# A minibinder for a ricin B lectin domain-containing protein

A tryptophan, set on a strand amid a cluster of loops, was the landmark of this site on a ricin B lectin domain-containing protein from Actinomycetes. The binder was an 80-residue miniprotein. Nothing here was measured: the structures were computed, and every effect on binding reflects a prediction model's assessment of the interface.

Target sequence: MRSRIIAVVAAAAAATATLAQPAHAAPVVDGVYRFAALQDGKCLVWTKSHASIGSVGLGDCTENASTSANWQVHKRPDGTMEVSTPGSNPRTCLGVNSDHKVRVNDSCFDKYAQWTVSFGSAGPGSVVWADIEHTPADGSDSWGKVVDIPEVTGRVEVRRVPIEPHYWELQQVSQ

Starting binder: MKDKFKFDDNIEIKSELELKNVRIQFMKAVRTGQLDIDTAKKRMDKIFKRFAKKHPESKDFVKQLEKEFDAHLKYHKRKQ

Folding the sequences together gives this model.
Amino acid sequence: MRSRIIAVVAAAAAATATLAQPAHAAPVVDGVYRFAALQDGKCLVWTKSHASIGSVGLGDCTENASTSANWQVHKRPDGTMEVSTPGSNPRTCLGVNSDHKVRVNDSCFDKYAQWTVSFGSAGPGSVVWADIEHTPADGSDSWGKVVDIPEVTGRVEVRRVPIEPHYWELQQVSQ
Amino acid sequence: MKDKFKFDDNIEIKSELELKNVRIQFMKAVRTGQLDIDTAKKRMDKIFKRFAKKHPESKDFVKQLEKEFDAHLKYHKRKQ
């Protein structure tokens, strides 16, 4: 009932309730963000090629002619989040394939592009950090969290119970 | 190396999320050179032990955080 009356605002109401809970990791609100890897301070980046499928890697926390560290996060009505490339043509989205490698694809609506981006905001000397977790809306198996693997030549993966650092310092660029 | 990292190791940590946040601060301090690796290991191990003693139900969670922290320290030790 509450979801129907505020169907357009259902995500906002749920996000508000989620964000109000101290000591819990809360979903990120919509906006444009950079994700700086805790391990080495490099950002998650996408390549500004005119090809529809680009690589995702680790690079400088900026935007230039070749790459961007800017990611648009949008919470969908099904509760999962879309993580897309702002200003790209065509628009592409963070996705994961069966090889567990993270890419951008022009397929933004299938389960391979469904994420939960959440952050820790509680505790002494708080650092704002995020998990970027594959969370299929249909209840199929999650392939895990986006990890920083700096020894791999620009490729980023998901791993289900990572020992590798999977914490991303959240840097908001815009709403 | 000077220890520029200012953190009160005796602060009460009441939850698994708070422990995770403390460890993340230590990880950032090591990455940025504000806290040397050996000092970080000693200090964080004491904090892990204190939390695990007070919260025995969280033993497996603490073990996972220890593994992640040690991997982070090993990464930065290789870069030295």

The binder's helix 1 lay against the target's Trp129, Leu38 and Tyr167, while helix 3 ran past the target's Gln39 and Ile163. Each variant carried one substitution and was compared with the current lead, initially the starting binder.

## L17M

L17M left predicted affinity essentially unchanged. On helix 1, the binder's Leu17 had rested against the target's Ala23 and His24. Methionine kept His24 but exchanged Ala23 for Trp129, apparently an even trade of nonpolar contact, and was not adopted.

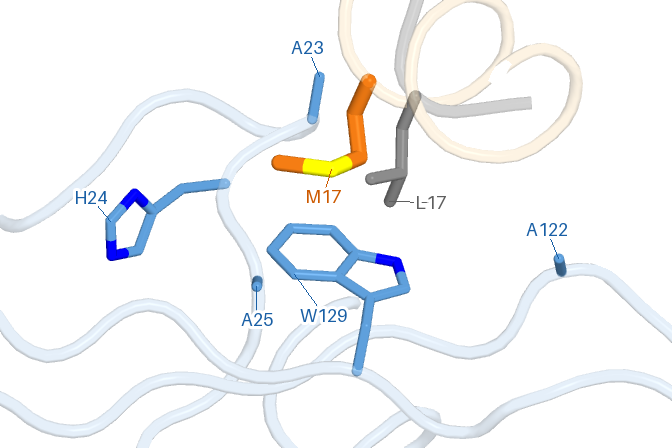
L17M near the target's Ala23, His24 and Trp129, with the old side chain gray, the new one orange and target residues blue. Each close-up shows one of several predicted models, with close polar atoms joined by dashes; the description keeps to bonds found in a majority of the models.

## L65K

With L65K, the binder was about as likely to bind as before, by the model. Leucine on helix 3 had only grazed the target's Tyr167, whereas lysine hydrogen-bonded to it. The new bond may merely have offset the cost of removing water from a charged group. Leu65 stayed.

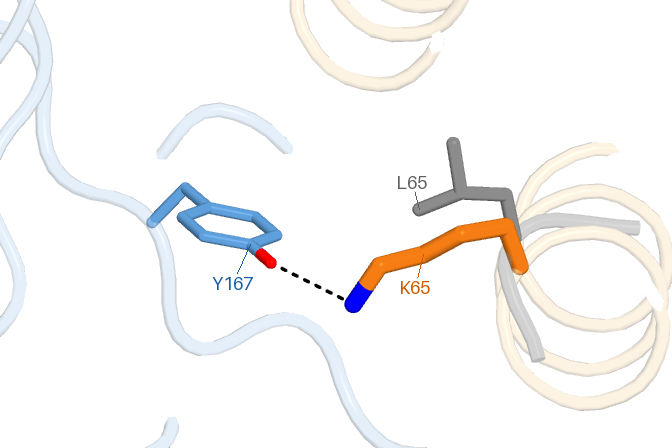
L65K beside the target's Tyr167.

## H76Q

H76Q was expected to make little difference to affinity. Both histidine and glutamine reached from helix 3 to hydrogen-bond with the backbone of the target's Gln39, suggesting that either donor would serve. The current lead kept His76.

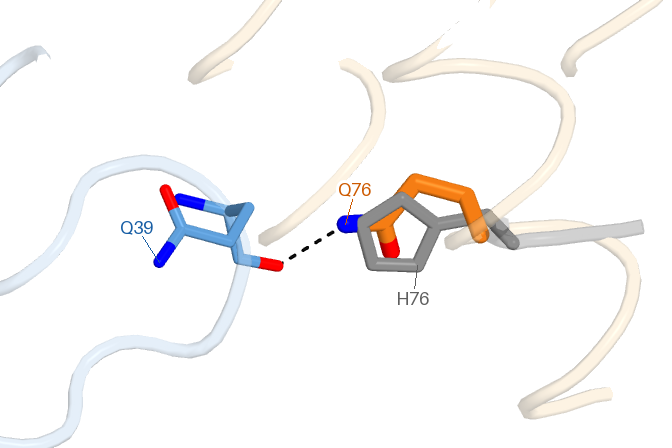
H76Q beside the target's Gln39.

## Y75F

Predicted affinity held steady with Y75F, which was not carried forward. The helix 3 tyrosine had lain against the target's Gln39 and Pro150. Phenylalanine kept those contacts and added Asp40, while the binder's Arg31 gained a salt bridge to the target's Glu169. The hydroxyl therefore seemed dispensable.

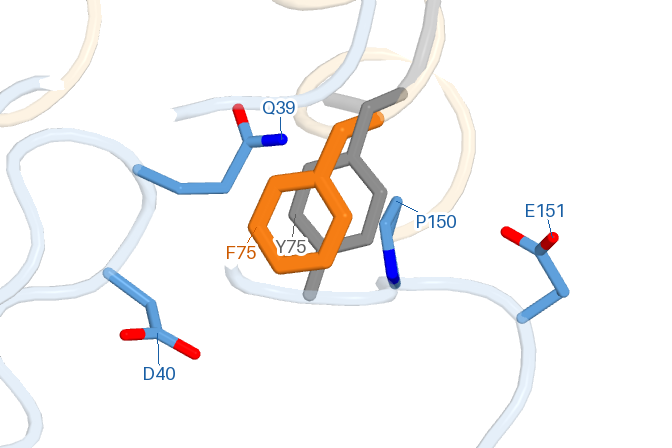
Y75F with the target's Gln39, Asp40 and Pro150.

## A71V

A71V raised predicted affinity and became the current lead. Alanine on helix 3 had scarcely reached the target's Ile163, but valine nestled against it. The extra methyl groups probably filled a gap and shielded this hydrophobic loop residue from water.

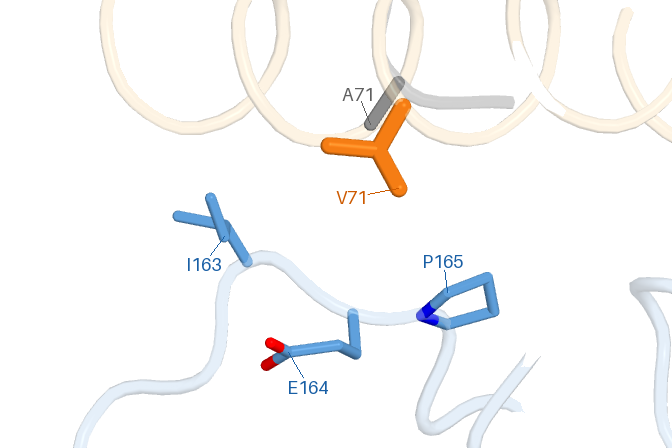
A71V with the target's Ile163, Glu164 and Pro165.

## Y75K

Predicted affinity fell sharply with Y75K. In the current lead, the binder's Tyr75 covered the target's Gln39, Asp40 and Pro150; with lysine, the model could not place the binder reliably. A flexible, charged chain was presumably a poor replacement for a flat ring, even with an aspartate nearby.

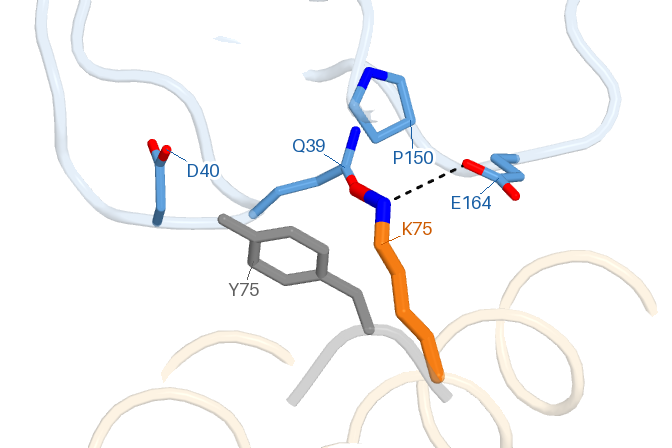
Y75K with the target's Gln39, Asp40, Pro150 and Glu164.

## Y75T

Y75T made the binder much less likely to bind, by the model, and its placement was again uncertain. Threonine offered a hydroxyl but probably lacked the reach to cover the same target surface. Together with the phenylalanine and lysine variants, this pointed to the aromatic ring as the useful part of Tyr75, which stayed.

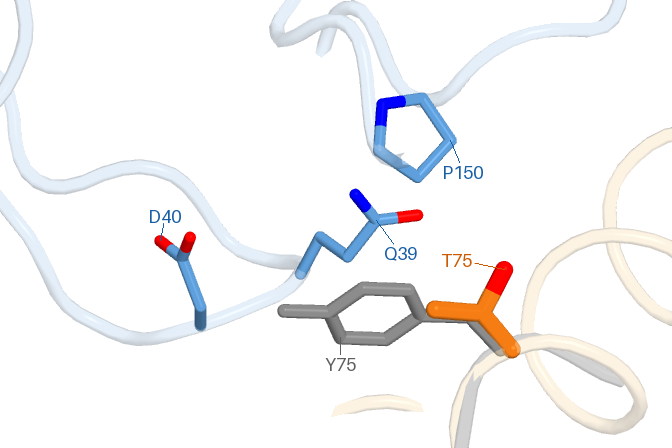
Y75T laid onto the earlier design's pose, near the target's Gln39, Asp40 and Pro150.

## E68R

E68R was expected to reduce affinity greatly and was dropped. From helix 3, glutamate had contacted the target's Ile163, His166 and Tyr167, hydrogen-bonding to the tyrosine. Arginine yielded no trustworthy arrangement of the complex. It was longer, oppositely charged and unable to accept a hydrogen bond, any of which could have mattered.

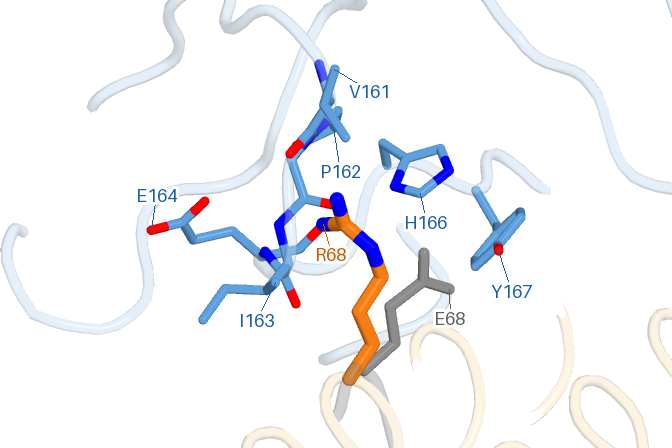
E68R laid onto the earlier design's pose, near the target's Ile163, His166 and Tyr167.

## M27Y

A steep fall in predicted affinity followed M27Y, so Met27 was retained. This helix 1 methionine had leaned on the target's Leu38, and the tyrosine variant had no dependable docking geometry. A rigid ring may not have fitted where a pliable chain could adapt.

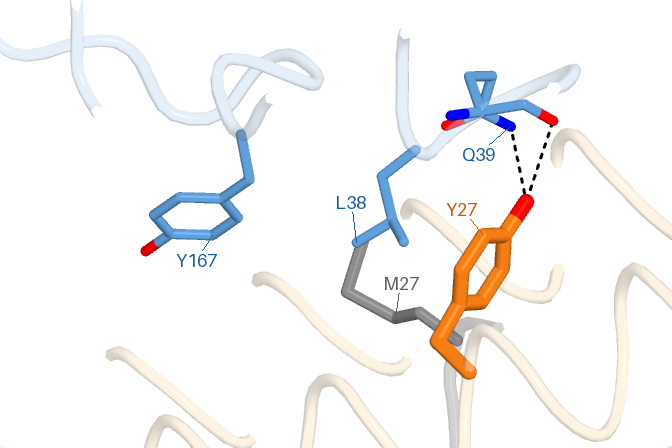
M27Y with the target's Leu38, Gln39 and Tyr167.

## R31I

By the model, R31I was far less likely to bind than the current lead. Arginine on helix 1 had hydrogen-bonded to the backbone of the target's Ala37 and Leu38 and lain along Gln39, Asp40 and Gly41. Isoleucine's short, nonpolar side chain could not supply those bonds, which may explain why the model found no convincing complex. Arg31 stayed.

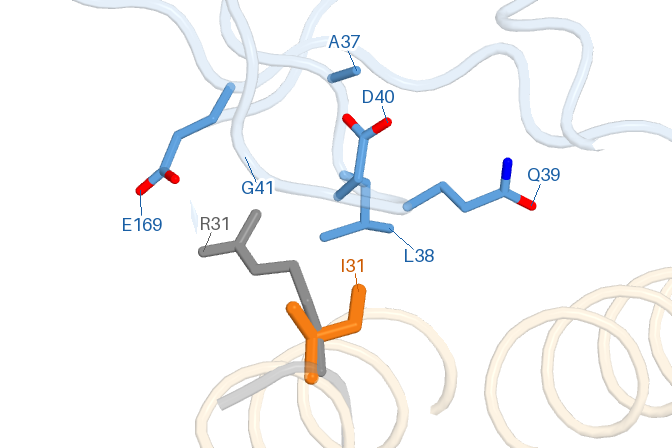
R31I laid onto the earlier design's pose, near the target's Ala37 to Gly41 and Glu169.

## H72E

H72E produced no appreciable change in predicted affinity and was not kept. Histidine on helix 3 had rested on the target's Gln39, while glutamate only brushed Leu38, Gln39 and Tyr167. The binder shifted: its Met27 reached Gln39 and its Lys79 formed a salt bridge with the target's Asp40, but its Arg23 lost a hydrogen bond to Tyr167. These gains and losses may have cancelled.

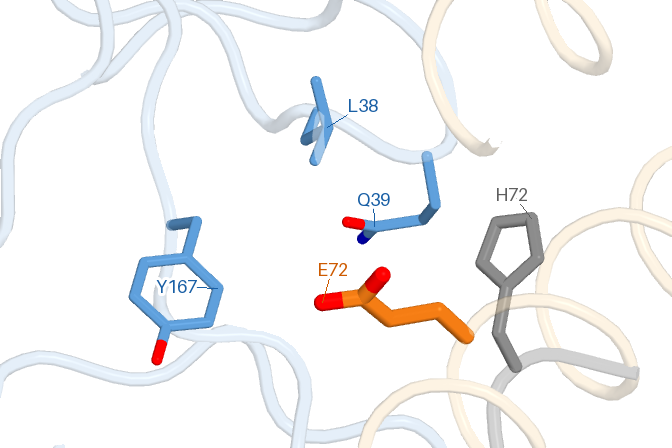
H72E with the target's Leu38, Gln39 and Tyr167.

## K20Y

K20Y lowered predicted affinity severely and was set aside. The helix 1 lysine had lain against the target's Trp129 and Tyr167, close to the like charge of Lys145. Removing that charge might have looked helpful, yet tyrosine left the binder's position unresolved. Perhaps lysine's slender chain fitted beside the target's rings where another ring could not.

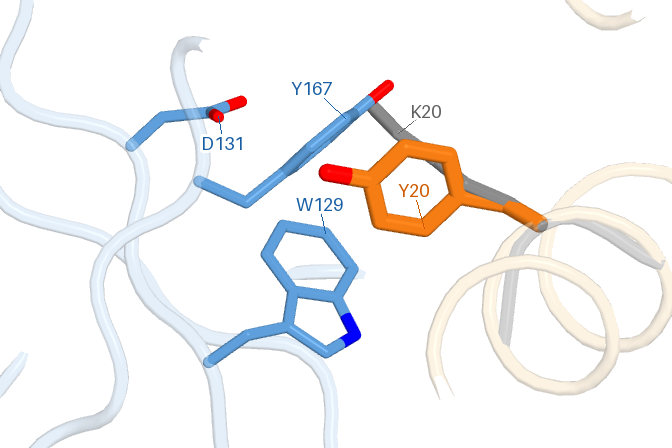
K20Y laid onto the earlier design's pose, near the target's Trp129, Asp131 and Tyr167.

## Q25E

Predicted affinity rose with Q25E, which joined A71V in the current lead. Glutamine on helix 1 had only skimmed the target's loop from Pro124 to Ser126. Glutamate settled against Ser126 and Val127 and hydrogen-bonded to the Val127 backbone, a natural role for a carboxylate facing an amide NH.

The binder's Lys6 also gained hydrogen bonds to the target's Gly125 backbone and Ser126, and the binder's Asn21 met the target's Ser121. The benefit may thus have come from engaging the whole loop more closely.

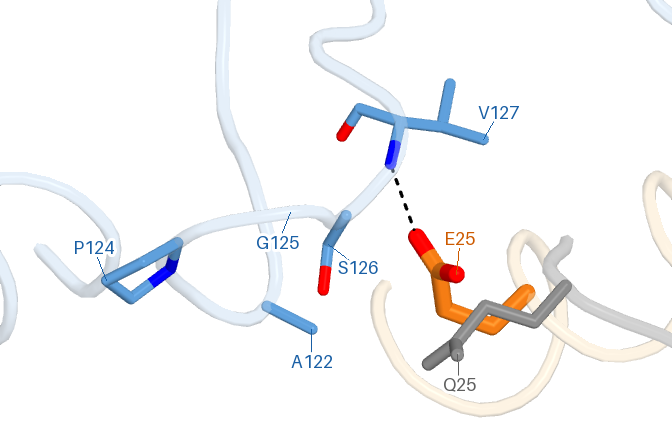
Q25E with the target's Pro124, Gly125, Ser126 and Val127.

## L17D

L17D was expected to reduce affinity substantially and was discarded. The binder's Leu17 had by now been in contact with the target's Ala23, His24 and Trp129, whereas aspartate made only glancing contact with His24. A short, charged group probably suited this largely nonpolar patch poorly.

The binder's Tyr75 picked up the target's Glu151, but Lys6 and Glu25 lost their hold on the target's Ser126, and the bond from Glu25 to the Val127 backbone disappeared.

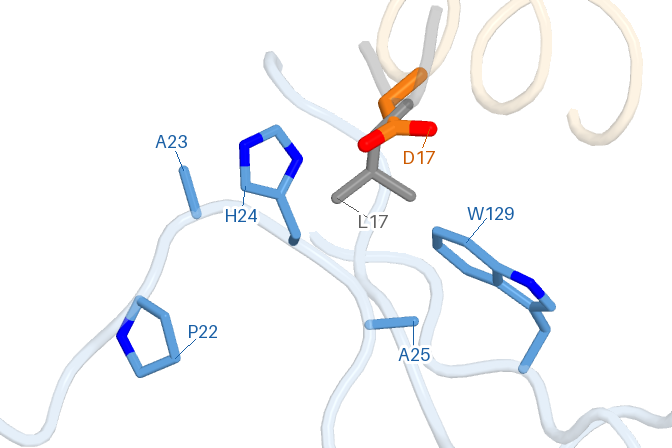
L17D with the target's Ala23, His24 and Trp129.

## R31W

With R31W, predicted affinity fell a long way, and the current lead kept Arg31. That arginine had hydrogen-bonded to the target's Leu38 backbone, lain along Gln39 to Gly41 and formed a salt bridge with Glu169. Tryptophan gave no credible placement of the binder. Since both isoleucine and tryptophan fared badly, this position probably needed arginine's positive charge and long-reaching hydrogen-bond donors more than hydrophobic bulk.

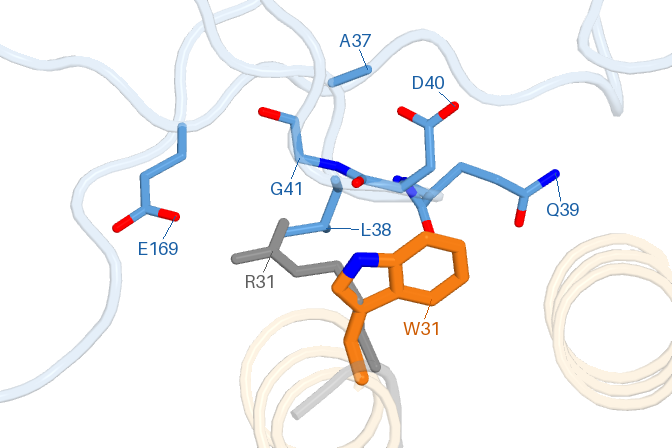
R31W laid onto the earlier design's pose, near the target's Ala37 to Gly41 and Glu169.

## L17F

L17F made the binder more likely to bind, by the model, and became the current lead. Phenylalanine preserved leucine's contacts with the target's Ala23, His24 and Trp129 and extended them to Pro22 and Ala25. The binder's Lys6 lost its bond to the target's Gly125 backbone, but broader coverage apparently outweighed that. Across the methionine, aspartate and phenylalanine variants, the outcomes seemed to follow how much of this patch was covered.

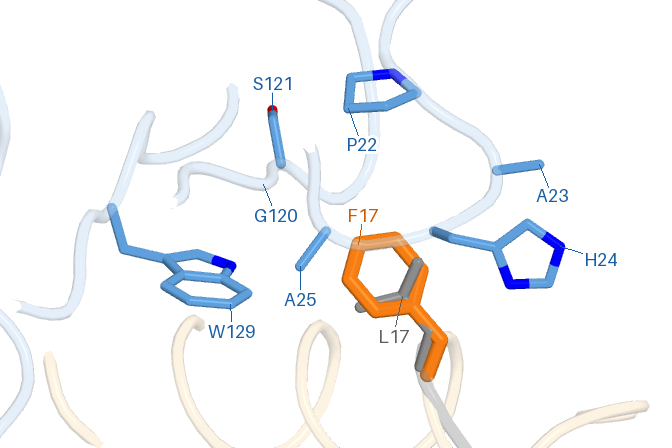
L17F with the target's Pro22, Ala23, His24, Ala25 and Trp129.

## The design and its site

The best design combined A71V, Q25E and L17F. Its interface was modelled with confidence, and its predicted affinity was far above that of the starting binder.

Final binder: MKDKFKFDDNIEIKSEFELKNVRIEFMKAVRTGQLDIDTAKKRMDKIFKRFAKKHPESKDFVKQLEKEFDVHLKYHKRKQ

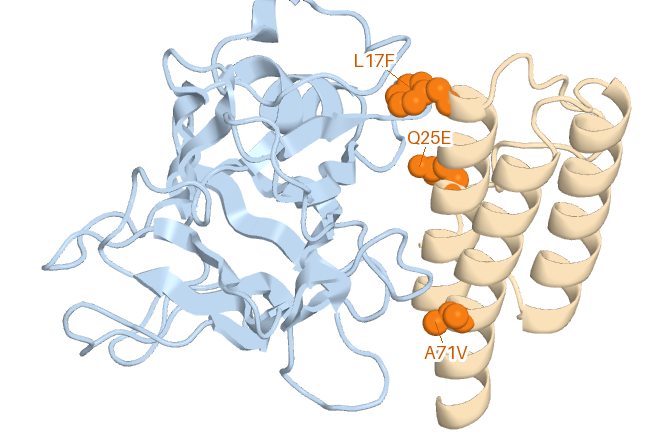
The whole final complex, with the target pale blue, the binder pale orange and side chains that differ from the start as orange spheres.

On helix 1, the predictions favored an aromatic ring at binder position 17, over the target's Pro22 to Ala25 and Trp129, and glutamate at 25 for the Val127 backbone. They favored keeping Lys20 beside the target's aromatic rings, flexible Met27 on Leu38, and Arg31 for backbone hydrogen bonds and the Glu169 salt bridge. The binder's Ile24 and Lys28 also lay in this interface, but were never varied.

On helix 3, they favored glutamate at 68 for the target's Tyr167, valine at 71 against Ile163, and an aromatic ring at 75 over Gln39 and Asp40. Positions 65, 72 and 76 tolerated the polar replacements tried. The predictions argued against aspartate at 17, tyrosine at 20 or 27, hydrophobic replacements at 31, arginine at 68 and loss of the ring at 75.